# A nanobody against a Capitella teleta CARD domain-containing protein

The starting design is a 119-residue nanobody that rests its CDR2, CDR3 and part of its framework against a CARD domain-containing protein from Capitella teleta, possibly just one domain of it.

Starting design: EVQLQESGGGLVQAGGSLRLSCAASGRTFSTYAMGWFRQAPGKEREFVAEIFLDGSFTYYADSVKGRFTISRDNAKNTVYLQMNSLKPEDTAVYYCAAKDDSGYDYDYWGQGTQVTVSS

Target: MTFGCLGASQSLRLRILQSRGNMPLLSEQRKQILNVKRVELVESIQLHGLWSLLRSRKILTRPDEDRIKLNRTPFEQVCELLDHLEKRTDRDYDAFCECLKEDNQGYLVTDILLHGA

This is the structural model for those sequences.
């Protein structure tokens, strides 16, 4: 759903830009947290109880979850999840922190993911 | 496909309150995440609030936190935006939007309702 120049349709490109342009992209500070603390996050995040929360909060779509789960190890899966979050929005980062809290991993938020929320 | 129609806009004095409604028609309203956006003259459309399927998650733009509340009534296929402590800066056309459960984007939009906050 999006289109380039001013063709016959109000193109897929225009609809994509309207949607994306209205949500704040992930701040540079938060990108830096994900990068600097990557090893700690990959070693600590437990995915098992987190998948359903990530889907329900629209942090992941089904295709993206399936793509991440193609990685053989939880280690690699967390790496892919962090790469996904880096490309998303501040809203998704905030929701991710809430998912961690709900899954009894809230110490990761207070100790590592410290955010302006 | 879903069709969205906003109502409840109008002129209100600063400090006042207004409640917007968005009626949805079409199938599967209860499976859509719903949101409100606004666009002031000469500015890009900006996110205001969103609420997910069962109301279990809400998210607000920083500029409206504590003043605006989004809610939904799935039995009436309606989403609401309660706006309190309104400021002139809240003046805009407010749009209701729906997010497809298979993607990240808001694909369905209403026509908009004007909210004007006078000082």
């Amino acid at each position: 759903m999006t289109f380039g120049c001013l063709g016959a349709s109000q193109s897929l490109r225009l609809r994509i830009l309207q949607s994306r342009g209205n949500m704040p992209l992930l701040s540079e500070q938060r990108k830096q947290i994900l990068n600097v603390k990557r090893v700690e996050l990959v070693e600590s995040i437990q995915l098992h109880g987190l998948w359903s929360l990530l889907r329900s909060r629209k942090i992941l779509t089904r295709p993206d979850e399936d793509r991440i789960k193609l990685n053989r190890t939880p280690f690699e899966q967390v790496c892919e999840l962090l790469d996904h979050l880096e490309k998303r929005t501040d809203r998704d980062y905030d929701a991710f922190c809430e998912c961690l809290k709900e899954d009894n991993q809230g110490y990761l938020v207070t100790d590592i993911l410290l955010h302006g929320a | 496909e879903v069709q969205l129609q906003e109502s409840g806009g109008g002129l209100v004095q600063a400090g006042g309150s207004l409640r917007l409604s968005c009626a949805a028609s079409g199938r599967t309203f209860s499976t859509y995440a719903m949101g409100w956006f606004r666009q002031a003259p000469g500015k890009e459309r900006e996110f205001v609030a969103e609420i997910f399927l069962d109301g279990s998650f809400t998210y607000y733009a920083d500029s409206v936190k504590g003043r605006f509340t989004i809610s939904r009534d799935n039995a009436k296929n309606t989403v609401y935006l309660q706006m309190n402590s309104l400021k002139p800066e809240d003046t805009a056309v407010y749009y209701c939007a729906a997010k497809d459960d298979s993607g990240y984007d808001y694909d369905y939009w209403g026509q908009g309702t004007q909210v004007t906050v006078s000082s």

Numbering runs sequentially along each chain, without an antibody scheme. CDR2 covers target Ser56, Arg57, Lys58 and the helical Arg91. In CDR3, Tyr104 sits among target Leu60, Thr61, Asp64, His84 and Arg88, while framework Phe37, Arg45 and Phe47 meet the target loop at Asn22 and Met23. All structures and outcomes here are computed predictions, unverified by measurement. Substitutions are always in the binder, and each variant is built on and compared with the incumbent, the best design so far.

1. p.Phe52Tyr/p.Phe57Glu/p.Tyr104Asn changes two rings lying against target Arg57 and a tyrosine hydrogen-bonded to target Thr61 and Asp64. I'd call it a heavy loser for predicted binding. No reliable pose emerges, plausibly because two aromatic contacts disappear together.

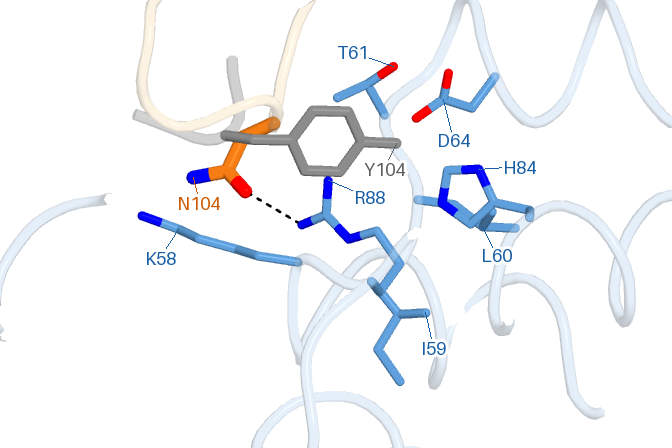
Position of p.Tyr104Asn (old side chain gray, new orange) with target Thr61, Asp64 and Arg88 (blue). Throughout, dashed lines are the polar contacts of just the one model drawn; the description keeps to bonds found in a majority of the models.

2. p.Phe52Val/p.Ser56Gly/p.Asp101Glu/p.Asp107Val alters Phe52, which covers target Ser56 through Lys58 and Arg91, and Asp101, which has a backbone hydrogen bond with target Lys58. The others lack steady contacts. In terms of modelled binding, this is a step backward. Its placement is uncertain; valine may be too short to replace the ring.

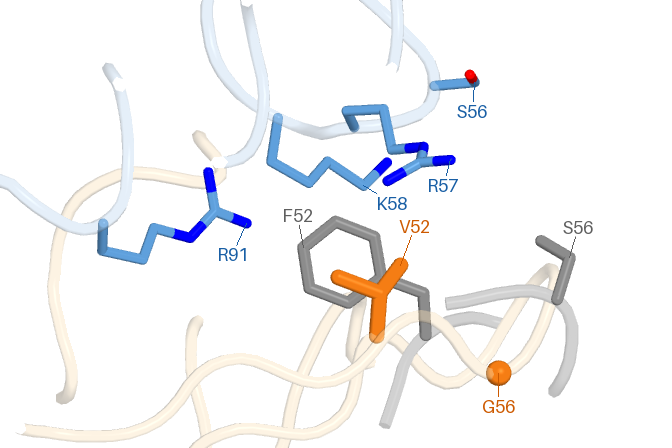
p.Phe52Val/p.Ser56Gly with target Ser56, Arg57, Lys58 and Arg91.

3. Here p.Phe52Leu/p.Phe57Tyr/p.Tyr59Leu/p.Ser102Pro is examined. The phenylalanines touch target Arg57, Tyr59 meets target Arg91 and Asp94, and Ser102 grazes target Thr61. Predicted binding is greatly diminished, with no dependable pose. Lost aromatic surface or a proline-constrained CDR3 could be responsible.

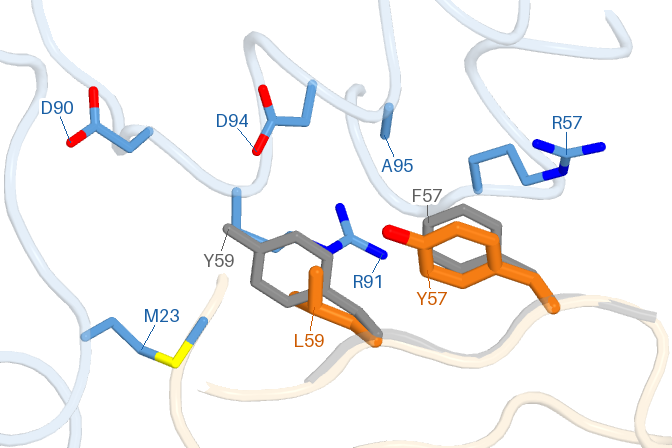
p.Phe57Tyr/p.Tyr59Leu overlaid on the earlier pose, with target Arg57, Arg91 and Asp94.

4. p.Glu50Trp/p.Phe57Val/p.Tyr59Trp/p.Asp101Gln replaces partners of target Arg91, Arg57, Asp94 and Lys58, respectively. It makes computed binding much weaker. The pose is unresolved, and trading Glu50's salt bridge for a bulky indole is one likely cost.

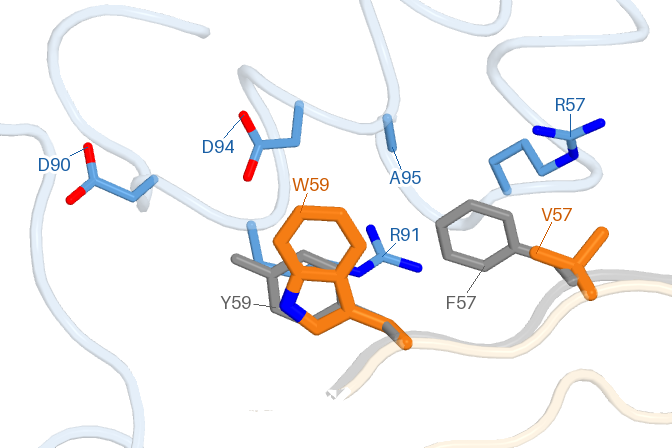
p.Phe57Val/p.Tyr59Trp overlaid on the earlier pose, with target Arg57, Arg91 and Ala95.

5. p.Tyr32Asp/p.Phe52Ile/p.Gly55Ser/p.Phe57Tyr changes two positions without steady contacts and both phenylalanines on target Arg57. I'd call it a winner for predicted binding, and it becomes the incumbent. The pose shifts: binder Asp32 and Asp54 form salt bridges with target Lys58, Ile52 lies against target Arg57 and Lys58, and Tyr57 covers target Ser56 and Arg57. Binder Tyr59 moves its hydrogen bond from target Asp94 to Arg57. Pairing the lysine's charge probably helps, though no substitution is isolated.

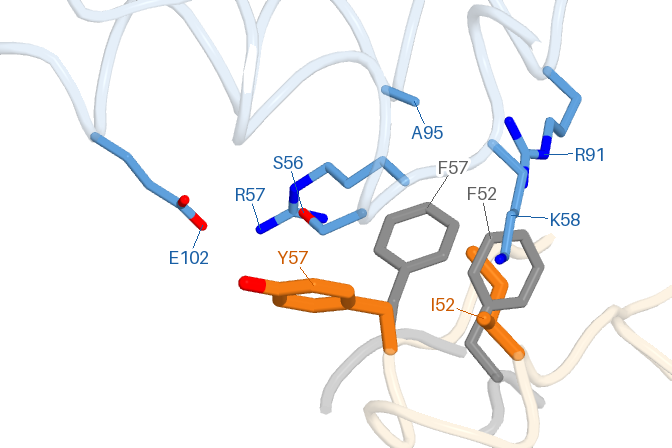
p.Phe52Ile/p.Phe57Tyr with target Ser56, Arg57 and Lys58.

6. p.Thr31Ile/p.Ser56Gly/p.Lys99Gln replaces two residues without steady contacts and a lysine near the likewise positive target Arg91. In terms of expected binding, it improves on the incumbent, and all three substitutions carry forward. Gln99 hydrogen-bonds to target Lys58, which gains a backbone hydrogen bond with binder Asp100 but loses its bridge to binder Asp54. Exchanging charge repulsion for a neutral polar contact may explain the gain.

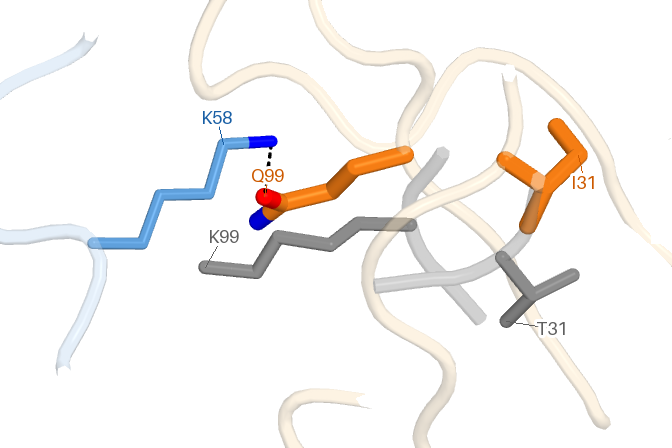
p.Thr31Ile/p.Lys99Gln with target Lys58.

7. Here p.Ser55Gly/p.Tyr59Trp is examined. Ser55 hydrogen-bonds to the backbone of target Ser56, and Tyr59 leans on target Arg91. Predicted binding is essentially unaffected, so the incumbent stays. Gly55 has no steady contact, while Trp59 reaches target Pro24, Asp90 and Arg91 and hydrogen-bonds to Asp94. The loss and gain may cancel.

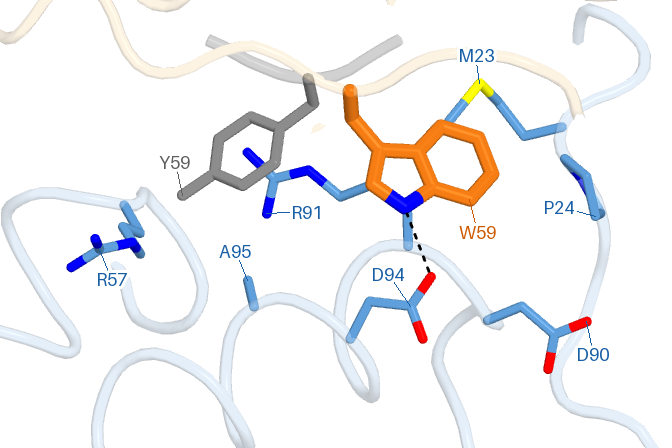
p.Tyr59Trp with target Pro24, Asp90, Arg91 and Asp94.

8. p.Tyr104His/p.Asp105Met replaces the tyrosine bonded to target Ile59, Thr61 and Asp64, and an aspartate brushing target Arg20 and Asn22. It makes modelled binding far weaker. No trustworthy pose remains; the shorter histidine may fail to span the tyrosine's contacts.

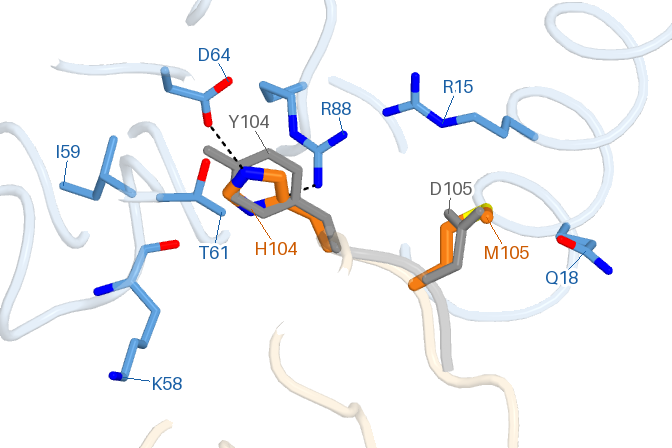
p.Tyr104His/p.Asp105Met with target Thr61, Asp64 and Arg88.

9. p.Ser55Thr/p.Tyr57Leu/p.Tyr104Arg changes hydrogen-bond partners of target Ser56, Glu102 and Asp64, respectively. I'd call it a loser for predicted binding, by a wide margin. Its placement is unreliable. Although arginine could pair with target Asp64, it would also bring positive charge toward target Arg88.

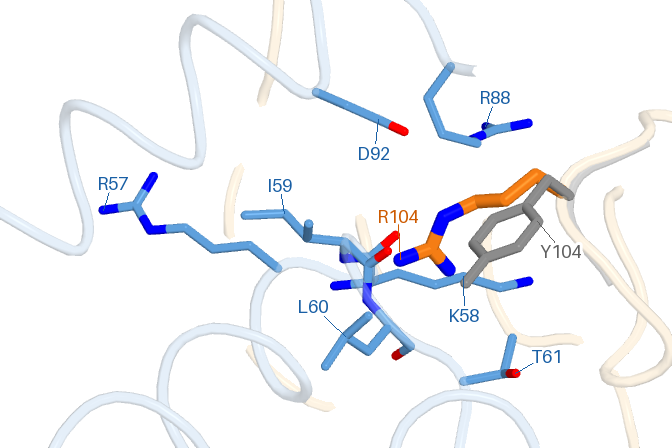
p.Tyr104Arg overlaid on the earlier pose, with target Leu60, Thr61 and Arg88.

10. p.Gly103Arg/p.Tyr104Asn/p.Asp105Arg/p.Tyr106Asn rewrites a stretch that bonds to target Lys58, Thr61 and Asp64 and skims target Arg20, Asn22 and Met23. In terms of computed binding, it is a long step backward, without a settled pose. Added arginines probably suit this basic surface poorly, and asparagine cannot reproduce Tyr104's ring packing.

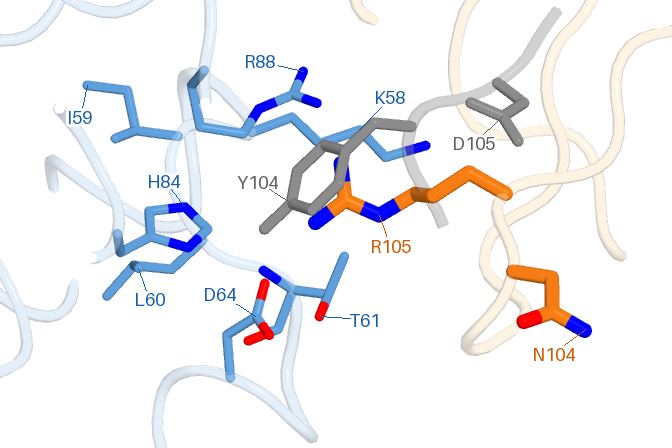
p.Tyr104Asn/p.Asp105Arg overlaid on the earlier pose, with target Lys58, Asp64 and Arg88.

11. Here p.Ser55Asn/p.Asp101Arg/p.Asp105Tyr is examined. Ser55 bonds to target Ser56, while the aspartates lightly touch target Lys58 and Arg20, respectively. Predicted binding is sharply diminished. Asn55 keeps the hydrogen bond and Tyr105 rests on target Arg20, but Arg101 finds no steady partner and binder Gln99 loses its bond to target Lys58. A more positive CDR3 may be the problem.

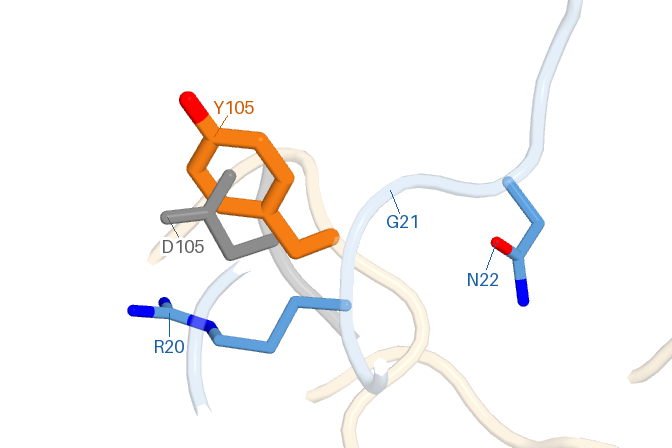
p.Asp105Tyr with target Arg20, Gly21 and Asn22.

12. p.Asp100His/p.Tyr106Phe changes an aspartate sharing a backbone hydrogen bond with target Lys58 and a tyrosine grazing target Asn22 and Met23. It makes predicted binding stronger and becomes the incumbent. His100 retains the bond, Phe106 just reaches target Met23, and binder Tyr104 no longer lies against target Lys58. These contacts do not explain the gain.

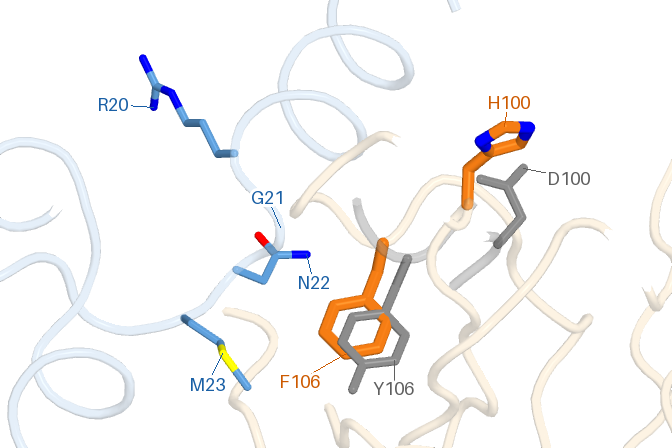
p.Asp100His/p.Tyr106Phe with target Arg20 through Met23.

13. p.Glu50Asp/p.Tyr57Met/p.Gly103Arg alters the salt-bridge partner of target Arg91, the ring on target Ser56 and Arg57, and a glycine bonded to target Lys58. I'd call it a major loser for modelled binding. No convincing pose appears. The shorter acid may not reach its partner, or arginine may crowd and repel the lysine.

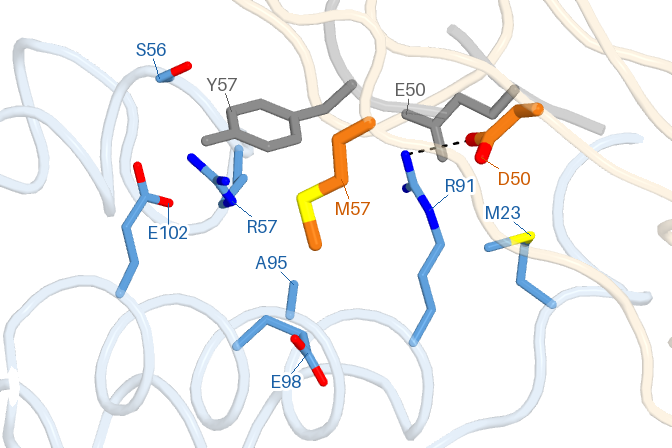
p.Glu50Asp/p.Tyr57Met with target Met23, Ser56, Arg57 and Arg91.

14. p.Asp32Tyr/p.Gln99Ala replaces the side chains giving target Lys58 a salt bridge and a hydrogen bond. In terms of predicted binding, it falls far behind the incumbent. The pose shifts, Tyr32 bonds to the target backbone at Arg55 and Ser56, and binder Tyr104 gains bonds to target Ile59 and His84. Ala99 hardly reaches the lysine. The new hydrogen bonds apparently cannot replace the lost ones and the charge pairing.

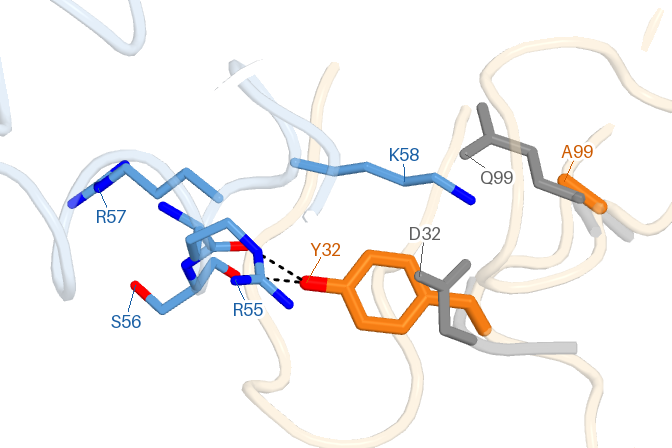
p.Asp32Tyr/p.Gln99Ala with target Arg55 through Lys58.

15. Here p.Asp32Glu/p.Tyr59Gly/p.Asp101Asn/p.Tyr104Ala is examined. Asp32 pairs with target Lys58, Asp101 brushes it, Tyr59 covers target Arg91 and Ala95, and Tyr104 fills the site around target Asp64. Expected binding is greatly reduced, and the pose is undetermined. Stripping away both rings is the likeliest cause.

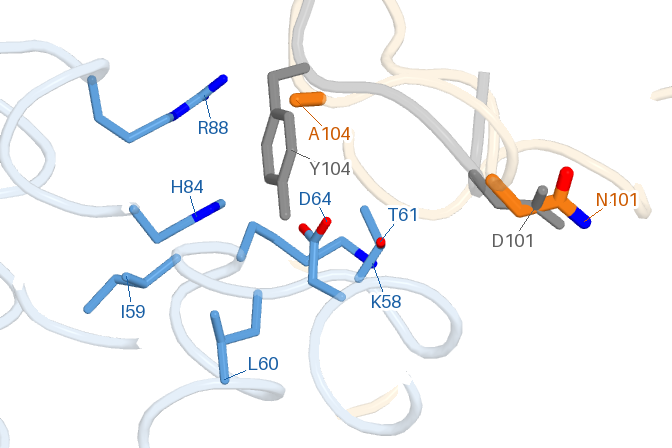
p.Asp101Asn/p.Tyr104Ala with target Lys58, Thr61, Asp64 and His84.

16. p.Asp32Glu/p.Tyr59Leu lengthens the acid paired with target Lys58 and replaces the ring on target Arg91 and Ala95. It makes computed binding much weaker. There is no reliable pose even with binder Tyr104 intact, suggesting that the acid's length, the flat ring or both matter.

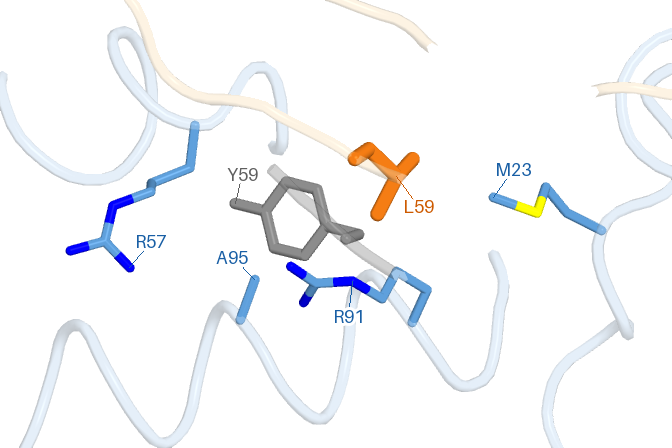
p.Tyr59Leu with target Met23, Arg57, Arg91 and Ala95.

17. p.Gln99Asp/p.Tyr104His changes the glutamine bonded to target Lys58 and the tyrosine bonded to target Thr61 and Asp64. I'd call it a loser for predicted binding. Asp99 forms salt bridges with target Arg20 and Lys58, and His104 bonds to target Arg20, Asp64 and Arg88. However, the bond to target Thr61, the packing against target His84 and binder Ser55's contacts disappear, perhaps outweighing those gains.

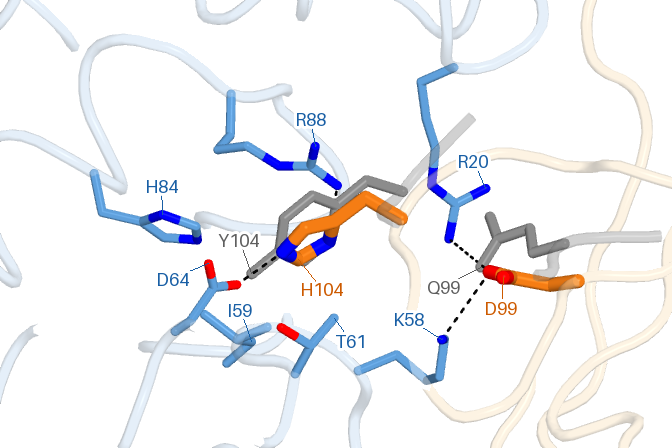
p.Gln99Asp/p.Tyr104His with target Arg20, Lys58, Asp64 and Arg88.

18. p.Tyr104Glu/p.Phe106Trp replaces the tyrosine between target Asp64 and Arg88 and a phenylalanine skimming target Met23. In terms of modelled binding, it is a step backward. Trp106 settles against target Met23, and Glu104 bridges to target Arg88 but sits near the negative Asp64. This mixed-charge site seems to prefer a neutral ring.

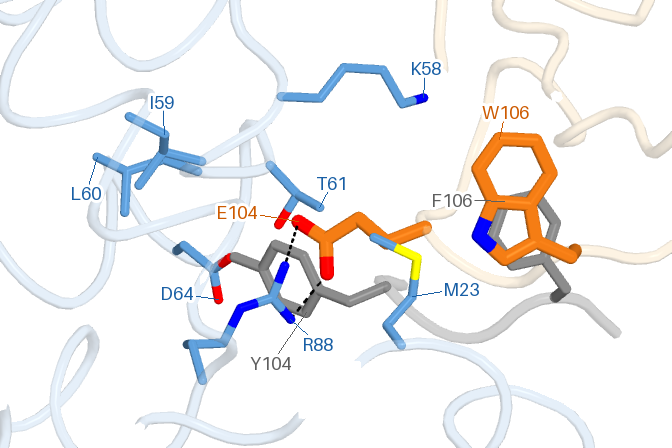
p.Tyr104Glu/p.Phe106Trp with target Met23, Asp64 and Arg88.

19. Here p.Tyr59Glu/p.Tyr104Arg/p.Asp105Ile/p.Asp107Ser is examined. The first three positions contact target Arg91, Asp64 and Arg20, respectively; Asp107 has no steady partner. Predicted binding is severely diminished, leaving no credible pose. Losing two rings while making CDR3 more positive probably contributes.

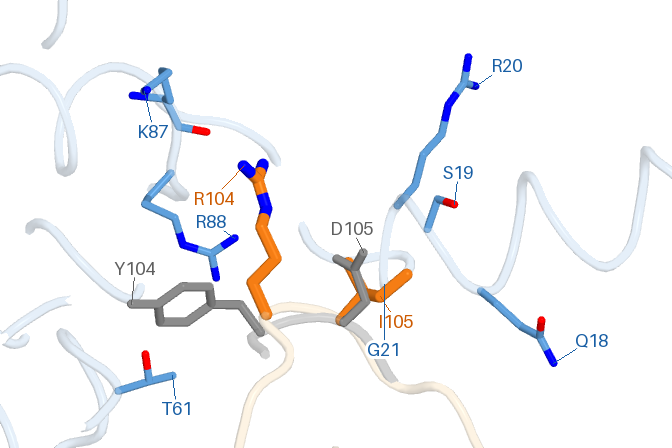
p.Tyr104Arg/p.Asp105Ile overlaid on the earlier pose, with target Arg20, Thr61 and Arg88.

The best design is variant 12, which accumulates p.Thr31Ile/p.Tyr32Asp/p.Phe52Ile/p.Gly55Ser/p.Ser56Gly/p.Phe57Tyr/p.Lys99Gln/p.Asp100His/p.Tyr106Phe. Its predicted binding is far better than the starting design's, with moderate confidence in the modelled interface.

Final design: EVQLQESGGGLVQAGGSLRLSCAASGRTFSIDAMGWFRQAPGKEREFVAEIILDSGYTYYADSVKGRFTISRDNAKNTVYLQMNSLKPEDTAVYYCAAQHDSGYDFDYWGQGTQVTVSS

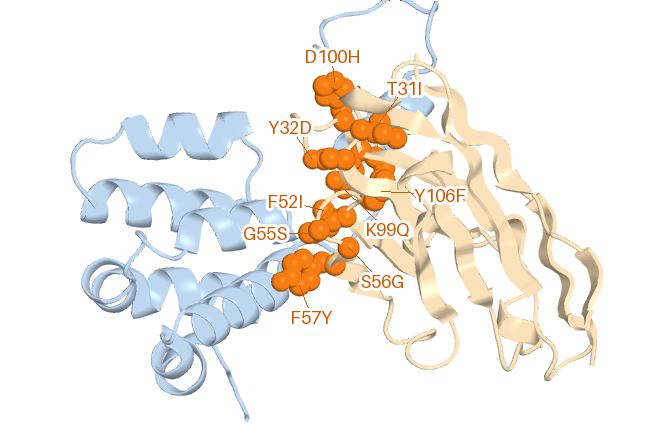
The final complex, with the target pale blue, the binder pale orange and side chains differing from the start as orange spheres.

The predictions favor a binder that surrounds target Lys58 with polar partners: a short acid at 32, a neutral amide at 99, and backbone hydrogen bonds at 100 and 103. They also favor tyrosine at binder position 104, where it combines ring packing with hydrogen bonds to target Thr61 and Asp64. Every variant replacing it fares worse, though each also carries other substitutions.

In CDR2, the preferred arrangement pairs Glu50 with target Arg91 and lays an aromatic residue at 59 against that arginine, with tryptophan apparently tolerated. Binder Ser55 and Tyr57 hold the target helix at Ser56 and Arg57, while framework Phe37 and Phe47 cover the target loop from Gly21 to Met23. Because substitutions come in groups, these individual preferences remain inferences. The predictions consistently disfavor variants that add arginine to CDR3, replace binder Asp32 or Glu50, or put a nonaromatic side chain at binder position 57, 59 or 104.